Nanobody mutations against an Enterococcus MarR-type protein

The target was an HTH marR-type domain-containing protein from Enterococcus.

Target sequence: MEPVKTNEDNLSENIYQANLVQQEFIETRLKKIGLTSHQARALNYISRYPGVIQKKIANYLGKQDATITNILKTLEKKDYIYREIPKNNERQKNLFLTEKGEESIKQIRLIFQDLEAQLTQELEAEEQLLLKKLLKKIQ

Starting nanobody, numbered sequentially: QVQLQESGGGLVQPGGSLRLSCAASGSFLSFYDTGWYRQPPGKQREWVATIFDSGRIKYADSVKGRFAISRDNAKNTVYLQMNDLKPEDTAVYYCNAGSSWYSSWGQGTQVTVSS

Here is the predicted structure of the unmutated complex.
């Protein structure tokens, strides 16, 4: 039986470790502003698609309806979002950001500006562009 | 960080056409879902059209058949071709490029449809 050769420098492991670093950065900073990762992604989606219905958010995030219902109830209770019922469909509730929700989007953006700076501080501009291109090719 | 600059707005008569441009720098638009949004006077911002990173396109019902979104990856630019313009299309038009976590907005370009 041939010995299995372990390569700690393989591409998949390096991508995995880089993802762990950025996930910890994101979660730590979101916690300081009172948001979970799922809440932040939901707020961002509503910011981009005012009037979106819950099902679209659930599909986007790849989560079960019950999970999204809980996320949205919490965001509504904390005054990040509000709902409107269209005149022609009382069962459908369209989701919008409040002013507090809009402010949270600005805070989330600052977290990701800081993340980008931390991720790229050791990279030259040409290396950053190449890395982005190469990662896109494998996905 | 992707930076966005809109252009191509202006004053046009009903039935006319305009082409909006959203030029990006700092990153490739093909990494993002890029969309056009508009804010009519005294109203909330509303979605107009999106071109996804995959190239799939969606439109708001109010603009289907009149507006066409496209992306030129070589120029790192997204366009909105607006035909058969109506007074209700009057708004500041914004470009947005976003991922699952955050998005970037341009400064906006004014479109006014008036006789």
């Amino acid at each position: 039986m041939e010995p299995v050769k372990t390569n700690e420098d393989n591409l998949s492991e390096n991508i995995y470790q880089a993802n762990l670093v950025q996930q910890e950065f994101i979660e730590t900073r979101l916690k300081k502003i009172g948001l979970t990762s799922h809440q932040a992604r939901a707020l961002n989606y509503i910011s981009r698609y005012p009037g979106v219905i819950q099902k679209k958010i659930a599909n986007y995030l790849g989560k079960q309806d019950a999970t999204i219902t809980n996320i949205l109830k919490t965001l509504e209770k904390k005054d990040y979002i509000y709902r409107e019922i269209p005149k022609n469909n009382e069962r459908q509730k369209n989701l919008f950001l409040t002013e507090k929700g809009e402010e949270s989007i600005k805070q989330i953006r600052l977290i990701f500006q800081d993340l980008e700076a931390q991720l790229t501080q050791e990279l030259e501009a040409e290396e950053q562009l190449l890395l982005k291109k190469l990662l896109k090719k494998i996905q | 960080q992707v930076q966005l600059q809109e252009s191509g707005g202006g004053l046009v008569q009903p039935g006319g056409s305009l082409r909006l441009s959203c030029a990006a720098s700092g990153s490739f638009l093909s990494f993002y879902d890029t969309g056009w949004y508009r804010q009519p006077p005294g109203k909330q911002r509303e979605w107009v059209a999106t071109i996804f990173d995959s190239g799939r396109i969606k439109y708001a019902d109010s603009v289907k058949g009149r507006f066409a979104i496209s992306r030129d990856n070589a120029k790192n630019t997204v366009y909105l071709q607006m035909n058969d313009l109506k007074p209700e299309d009057t708004a500041v038009y914004y470009c947005n490029a976003g991922s699952s976590w955050y998005s970037s907005w341009g400064q906006g370009t004014q479109v006014t449809v008036s006789s």

All structures, gains, losses and ties described here were computed rather than measured.

Step 1, Ser103Thr/Ser104Arg in the nanobody's CDR3, gave a predicted loss against the starting design. Ser103 had grazed target Asn44, Arg48 and Arg109, while Ser104 had no steady partner. The variant could not be placed reliably, so repulsion between the new arginine and those of the target was only a possible cause.

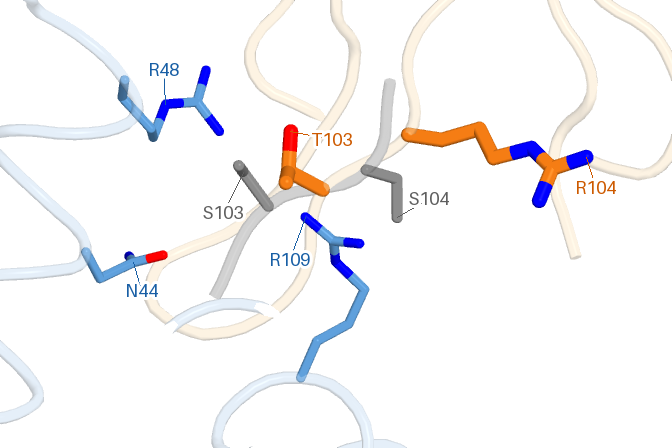
Ser103Thr/Ser104Arg near target Asn44, Arg48 and Arg109, with old side chains gray, new ones orange and target residues blue. Dashes in these pictures mark polar contacts in a single prediction; the text counts only contacts that most of the models share.

Step 2, Phe28Asp in CDR1, was about level with the starting design, which remained the current lead. A faint contact with target Leu129 disappeared, and the aspartate found no lasting partner. Elsewhere, binder Ser104 gained a hydrogen bond to target Arg109.

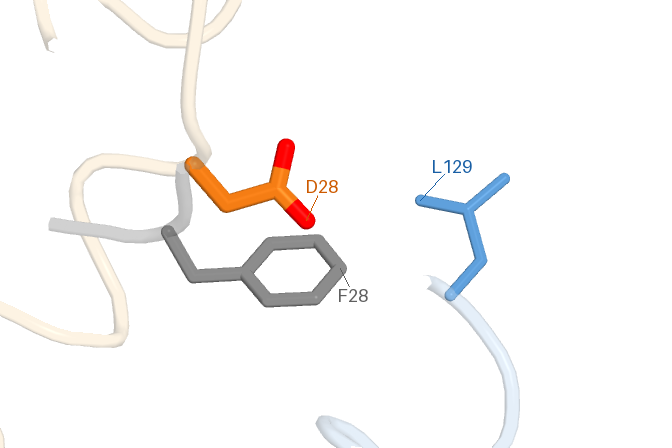
Phe28Asp beside target Leu129.

Step 3 combined Phe31Leu/Ser99Gly/Tyr102Phe and was inferior by the score. In CDR1, Phe31 had rested against target Lys132. In CDR3, Ser99 had made a backbone hydrogen bond to target Asn44, and Tyr102 had lain against Arg109 and Phe112. With no dependable model of the variant, no single mutation could be blamed.

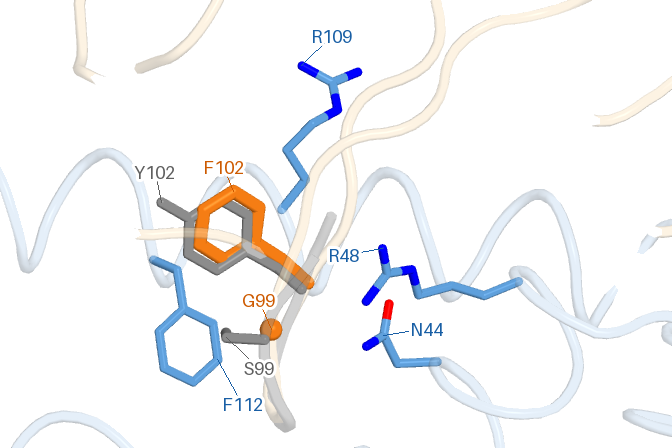
Tyr102Phe and Ser99Gly with target Asn44, Arg48, Arg109 and Phe112.

In step 4, Ser27Lys/Ser104Arg brought a predicted loss. Ser27 in CDR1 had brushed target Lys132, so a lysine there may have put like charges together, although the new geometry was uncertain. Ser104Arg had now appeared in two losses, neither time alone.

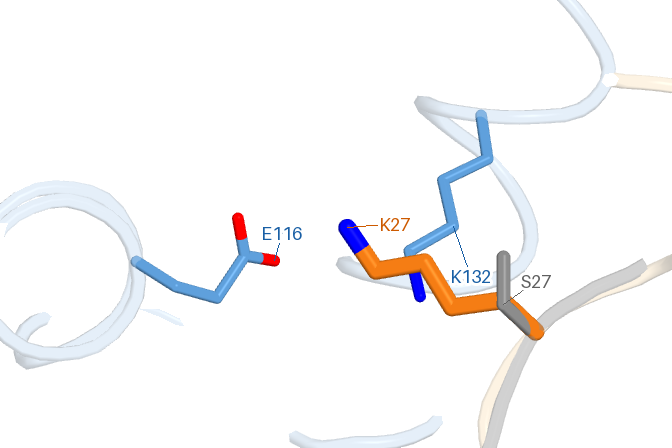
Ser27Lys overlaid on the earlier pose, with target Glu116 and Lys132.

Step 5, Phe52Pro/Ser100Phe, was inferior to the current lead by the score. Phe52 in CDR2 had made no steady contact, whereas Ser100 had formed backbone hydrogen bonds to target Asn44 and Tyr60. A bulky ring may have crowded this close approach, but the variant gave no trustworthy structure to check.

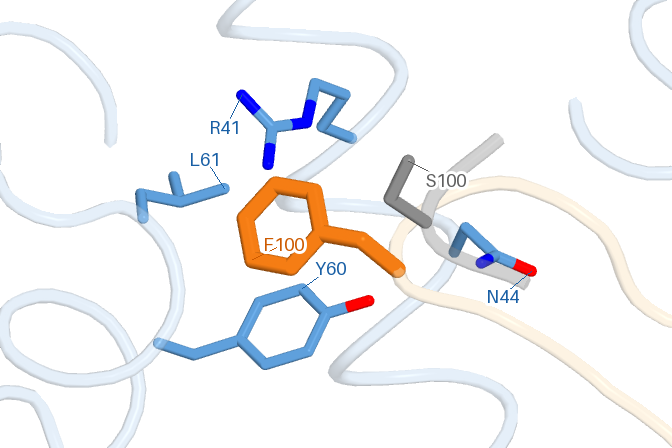
Ser100Phe overlaid on the earlier pose, with target Arg41, Asn44, Tyr60 and Leu61.

Step 6, Phe52Pro/Asp53Ser, produced a predicted gain and became the current lead. The contacts did not explain it: position 52 still had no steady partner, and Ser53 only skimmed target Lys136, with which Asp53 had formed a salt bridge. Since proline was acceptable here, Ser100Phe looked the likelier cause of the preceding loss.

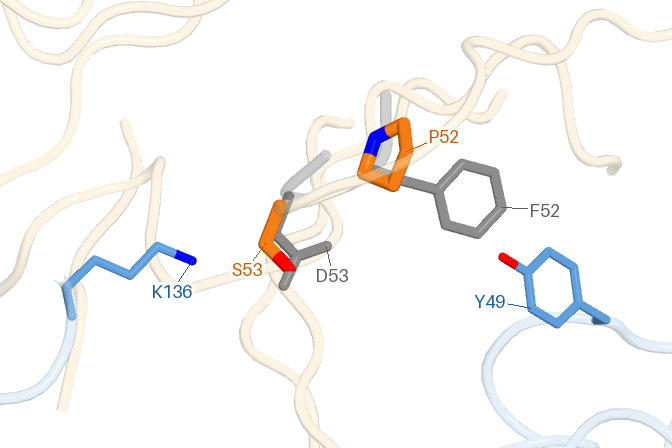
Asp53Ser and Phe52Pro with target Tyr49 and Lys136.

Step 7 changed CDR3 by Ser100Pro/Trp101Tyr/Ser103Asp, with a large predicted loss. In the current lead, Ser100 made a backbone hydrogen bond to target Asn44, and Trp101 nestled among Ile26, Ser37, Arg41 and Phe112. Ser103 lay against target Arg48 and made a backbone bond to Arg109. The variant's placement was unresolved, leaving it unclear which interaction had suffered.

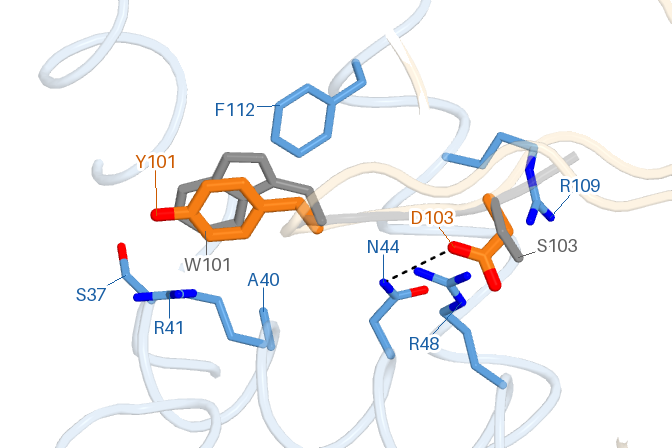
Trp101Tyr and Ser103Asp with target Ser37, Arg41, Asn44, Arg48, Arg109 and Phe112.

Ser27Asn/Phe31Trp/Thr50Leu, step 8, made no appreciable predicted difference and was not kept. Trp31 leaned on target Lys132 and Lys136 as phenylalanine had, and Asn27 stayed at the edge of Lys132. Leu50 in CDR2 lightly met target Arg48 and Tyr49, while framework Trp47 lost its packing against Tyr49.

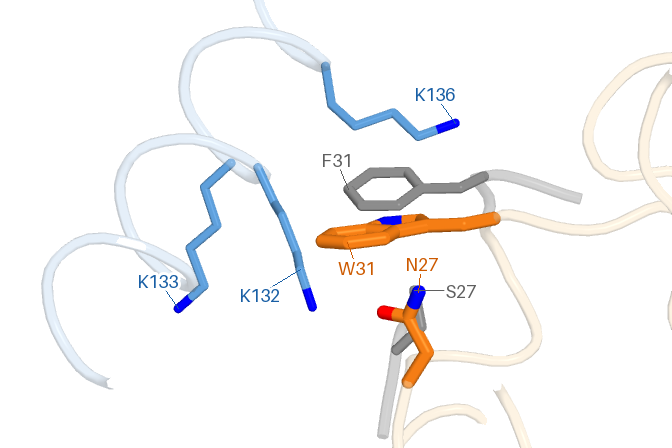
Phe31Trp and Ser27Asn with target Lys132, Lys133 and Lys136.

Step 9, Ser30Gly/Phe31Arg/Ser100Lys, was far inferior by the score. Ser30 had made a backbone hydrogen bond to target Lys136, and Phe31 had covered Lys132 and Lys136. The mutations put positive charges near those lysines and near target Arg41, making repulsion plausible, though no reliable complex emerged.

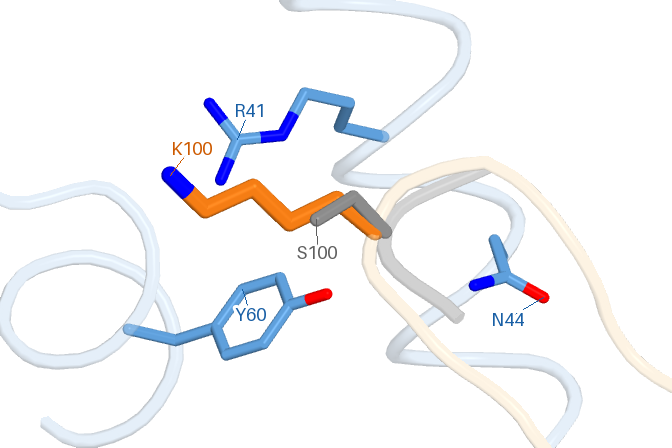
Ser100Lys overlaid on the earlier pose, with target Arg41, Asn44 and Tyr60.

Step 10, Ser30Asp/Trp101Tyr/Ser103Asp, was superior by the score and became the current lead. Tyr101 kept the tryptophan's partners, added target Leu30 and Ala40, and hydrogen-bonded to Ser37, as suits a ring with a polar tip in a partly nonpolar pocket. Asp103 retained the serine's contacts while adding a salt bridge to target Arg48 and hydrogen bonds to Asn44. Asp30 kept the backbone bond to target Lys136 and also packed against it.

Target Arg48 traded its hydrogen bonds with binder Asp33 and Asn96 for a backbone bond with Ser99. No mutation could be credited alone, and the contrast with step 7 could reflect adding Asp30, keeping Ser100, or both.

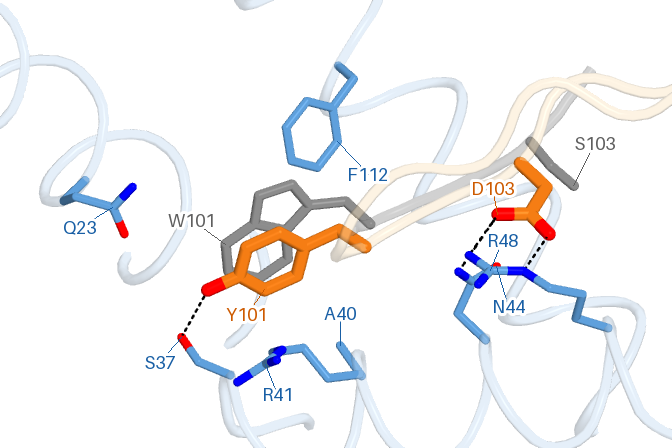
Trp101Tyr and Ser103Asp with target Ser37, Ala40, Arg41, Asn44, Arg48 and Phe112.

In step 11, Ser99Gly alone yielded a predicted gain and was carried forward. The backbone bonds to target Asn44 and Arg48 persisted, while binder Phe28 lost its packing on target Lys133 and Asp30 its backbone bond to Lys136. No new contact accounted for the gain. Glycine allows backbone angles that other residues disfavor, so it may have eased strain in the loop.

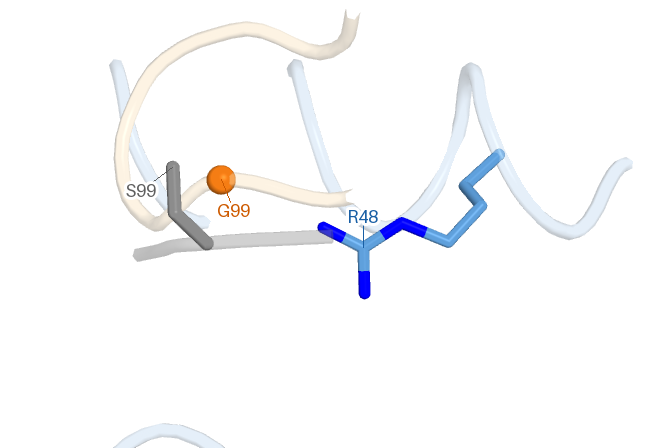
Ser99Gly beside target Arg48.

Step 12, Gly99Ser/Ser100Pro/Tyr101Trp, led to a large predicted loss. It undid the favorable glycine, removed the tyrosine from the pocket by target Ser37 and Phe112, and stiffened a position only loosely touching Arg41, Asn44 and Tyr60. The resulting model was too uncertain to separate these effects.

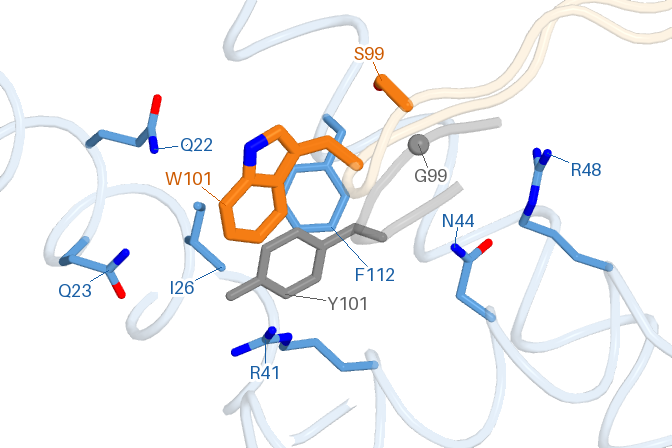
Tyr101Trp and Gly99Ser with target Ile26, Arg41, Asn44, Arg48 and Phe112.

Phe31Trp/Gly99Glu in step 13 was far inferior by the score. Phe31 had sat against target Leu129 and Lys132, and Gly99 had held Asn44 and Arg48 through backbone bonds. The new contacts could not be established. Because Trp31 had been tolerated in step 8, suspicion fell on glutamate, which may not have fitted the loop despite a charge complementary to Arg48.

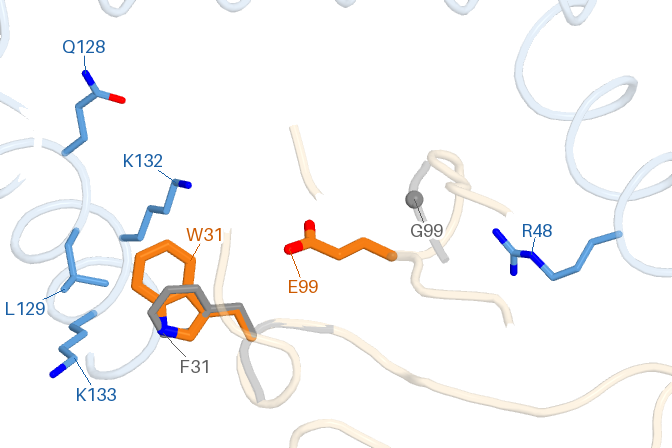
Phe31Trp/Gly99Glu overlaid on the earlier pose, with target Arg48, Leu129, Lys132 and Lys133.

Step 14, Phe28Asp/Ser100Pro, gave a predicted gain and became the current lead. Position 28 exchanged packing on target Leu129 for a salt bridge with Lys136, and Pro100 kept the serine's light contacts with Arg41, Asn44 and Tyr60. Binder Phe31 no longer packed against target Lys132, nor Tyr101 against Ile26.

Phe28Asp had been neutral in step 2, where it formed no salt bridge, and Ser100Pro had featured in two large losses, both with serine at 99. Proline may suit the loop better after a glycine, but this step did not isolate either mutation.

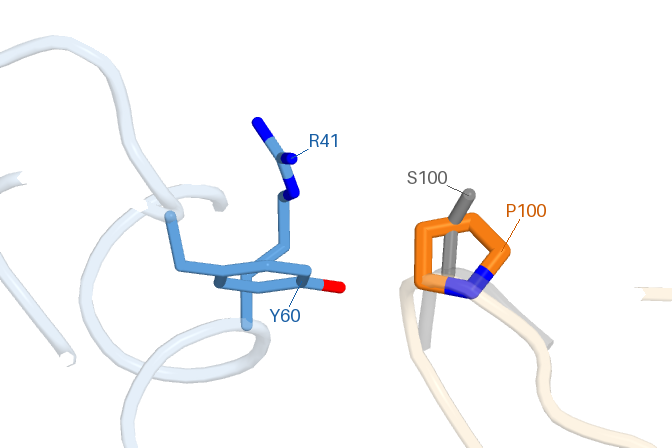
Ser100Pro with target Arg41 and Tyr60.

For step 15, Asn96His/Tyr102Phe in CDR3, the result was a large predicted loss. Asn96 had only just reached target Arg48, while Tyr102 had pressed against Arg109 and Phe112. Either the bulkier histidine or the missing hydroxyl could have been responsible, and no credible placement was available to decide.

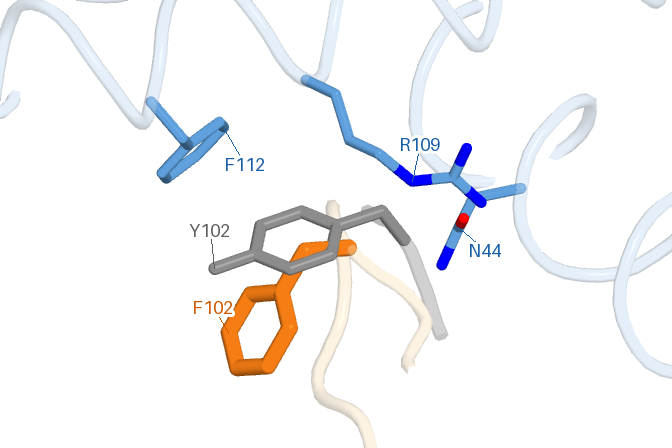
Tyr102Phe with target Asn44, Arg109 and Phe112.

Step 16, Gly99Ser/Tyr101Trp/Tyr102Phe, proved far inferior by the score. It removed both tyrosine hydroxyls, including the one at 101 by target Ser37, and again put serine before Pro100. Any of these could have mattered, as the variant's orientation was undetermined.

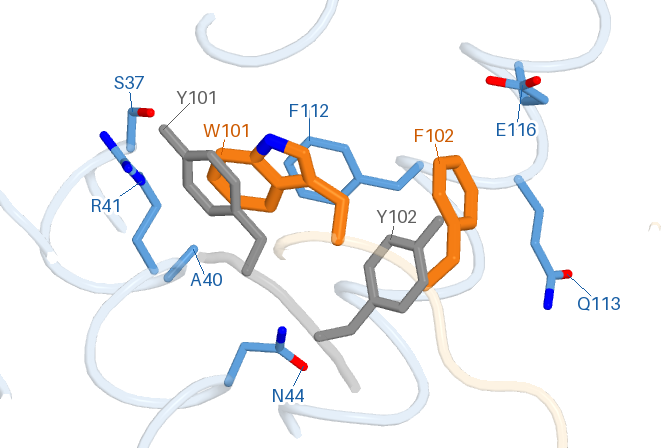
Tyr101Trp and Tyr102Phe with target Ser37, Ala40, Arg41 and Phe112.

Step 17, Gly99Pro/Asp103Glu, carried a large predicted loss. Both original residues had hydrogen-bonded to target Asn44 and engaged Arg48. Proline restricts the backbone and lacks an amide hydrogen, and glutamate holds its charge farther out than aspartate. Either might have upset that network, though the variant could not be modelled with confidence.

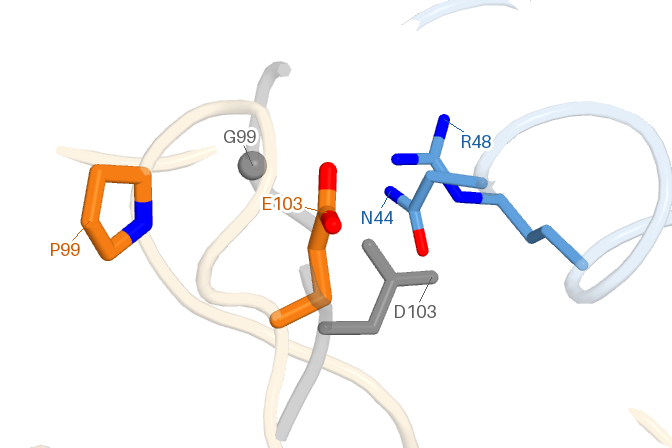
Asp103Glu and Gly99Pro overlaid on the earlier pose, with target Asn44 and Arg48.

The best design was the one from step 14, carrying Phe28Asp/Ser30Asp/Phe52Pro/Asp53Ser/Ser99Gly/Ser100Pro/Trp101Tyr/Ser103Asp. It was far superior to the start by the score, and its interface was predicted with confidence.

Final sequence: QVQLQESGGGLVQPGGSLRLSCAASGSDLDFYDTGWYRQPPGKQREWVATIPSSGRIKYADSVKGRFAISRDNAKNTVYLQMNDLKPEDTAVYYCNAGGPYYDSWGQGTQVTVSS

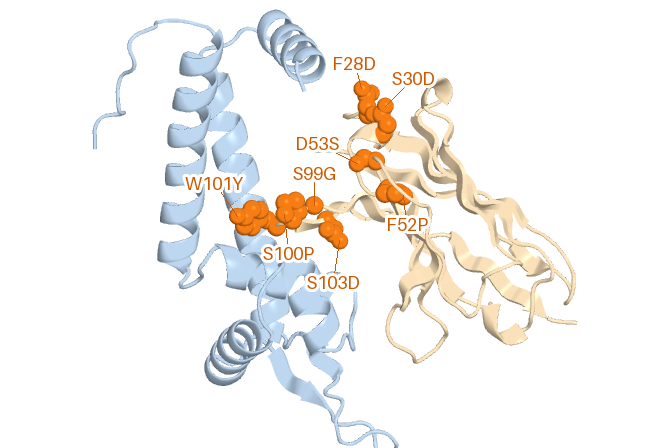
The final complex, with the target pale blue, the binder pale orange and side chains that differ from the start as orange spheres.

Against this target, the predictions favored an interface carried by CDR3. They favored glycine at 99 for backbone bonds to target Asn44 and Arg48, tyrosine at 101 in the pocket of Ser37, Ala40, Arg41 and Phe112, tyrosine at 102 against Arg109 and Phe112, and aspartate at 103 engaging Asn44, Arg48 and Arg109. Only the glycine's gain was shown by a single mutation. In CDR1, an acidic residue at 28 could pair with target Lys136. The framework contributed too: Tyr37, Trp47 and Trp105 set aromatic rings around target Arg48 and Tyr49, with support from binder Gln1, Gln44 and Arg45.

The predictions disfavored every variant that added lysine or arginine opposite this basic surface. They also went against variants with glutamate or proline at 99, a large side chain at 100, Pro100 without Gly99, or phenylalanine at 102, although each of these came with other mutations.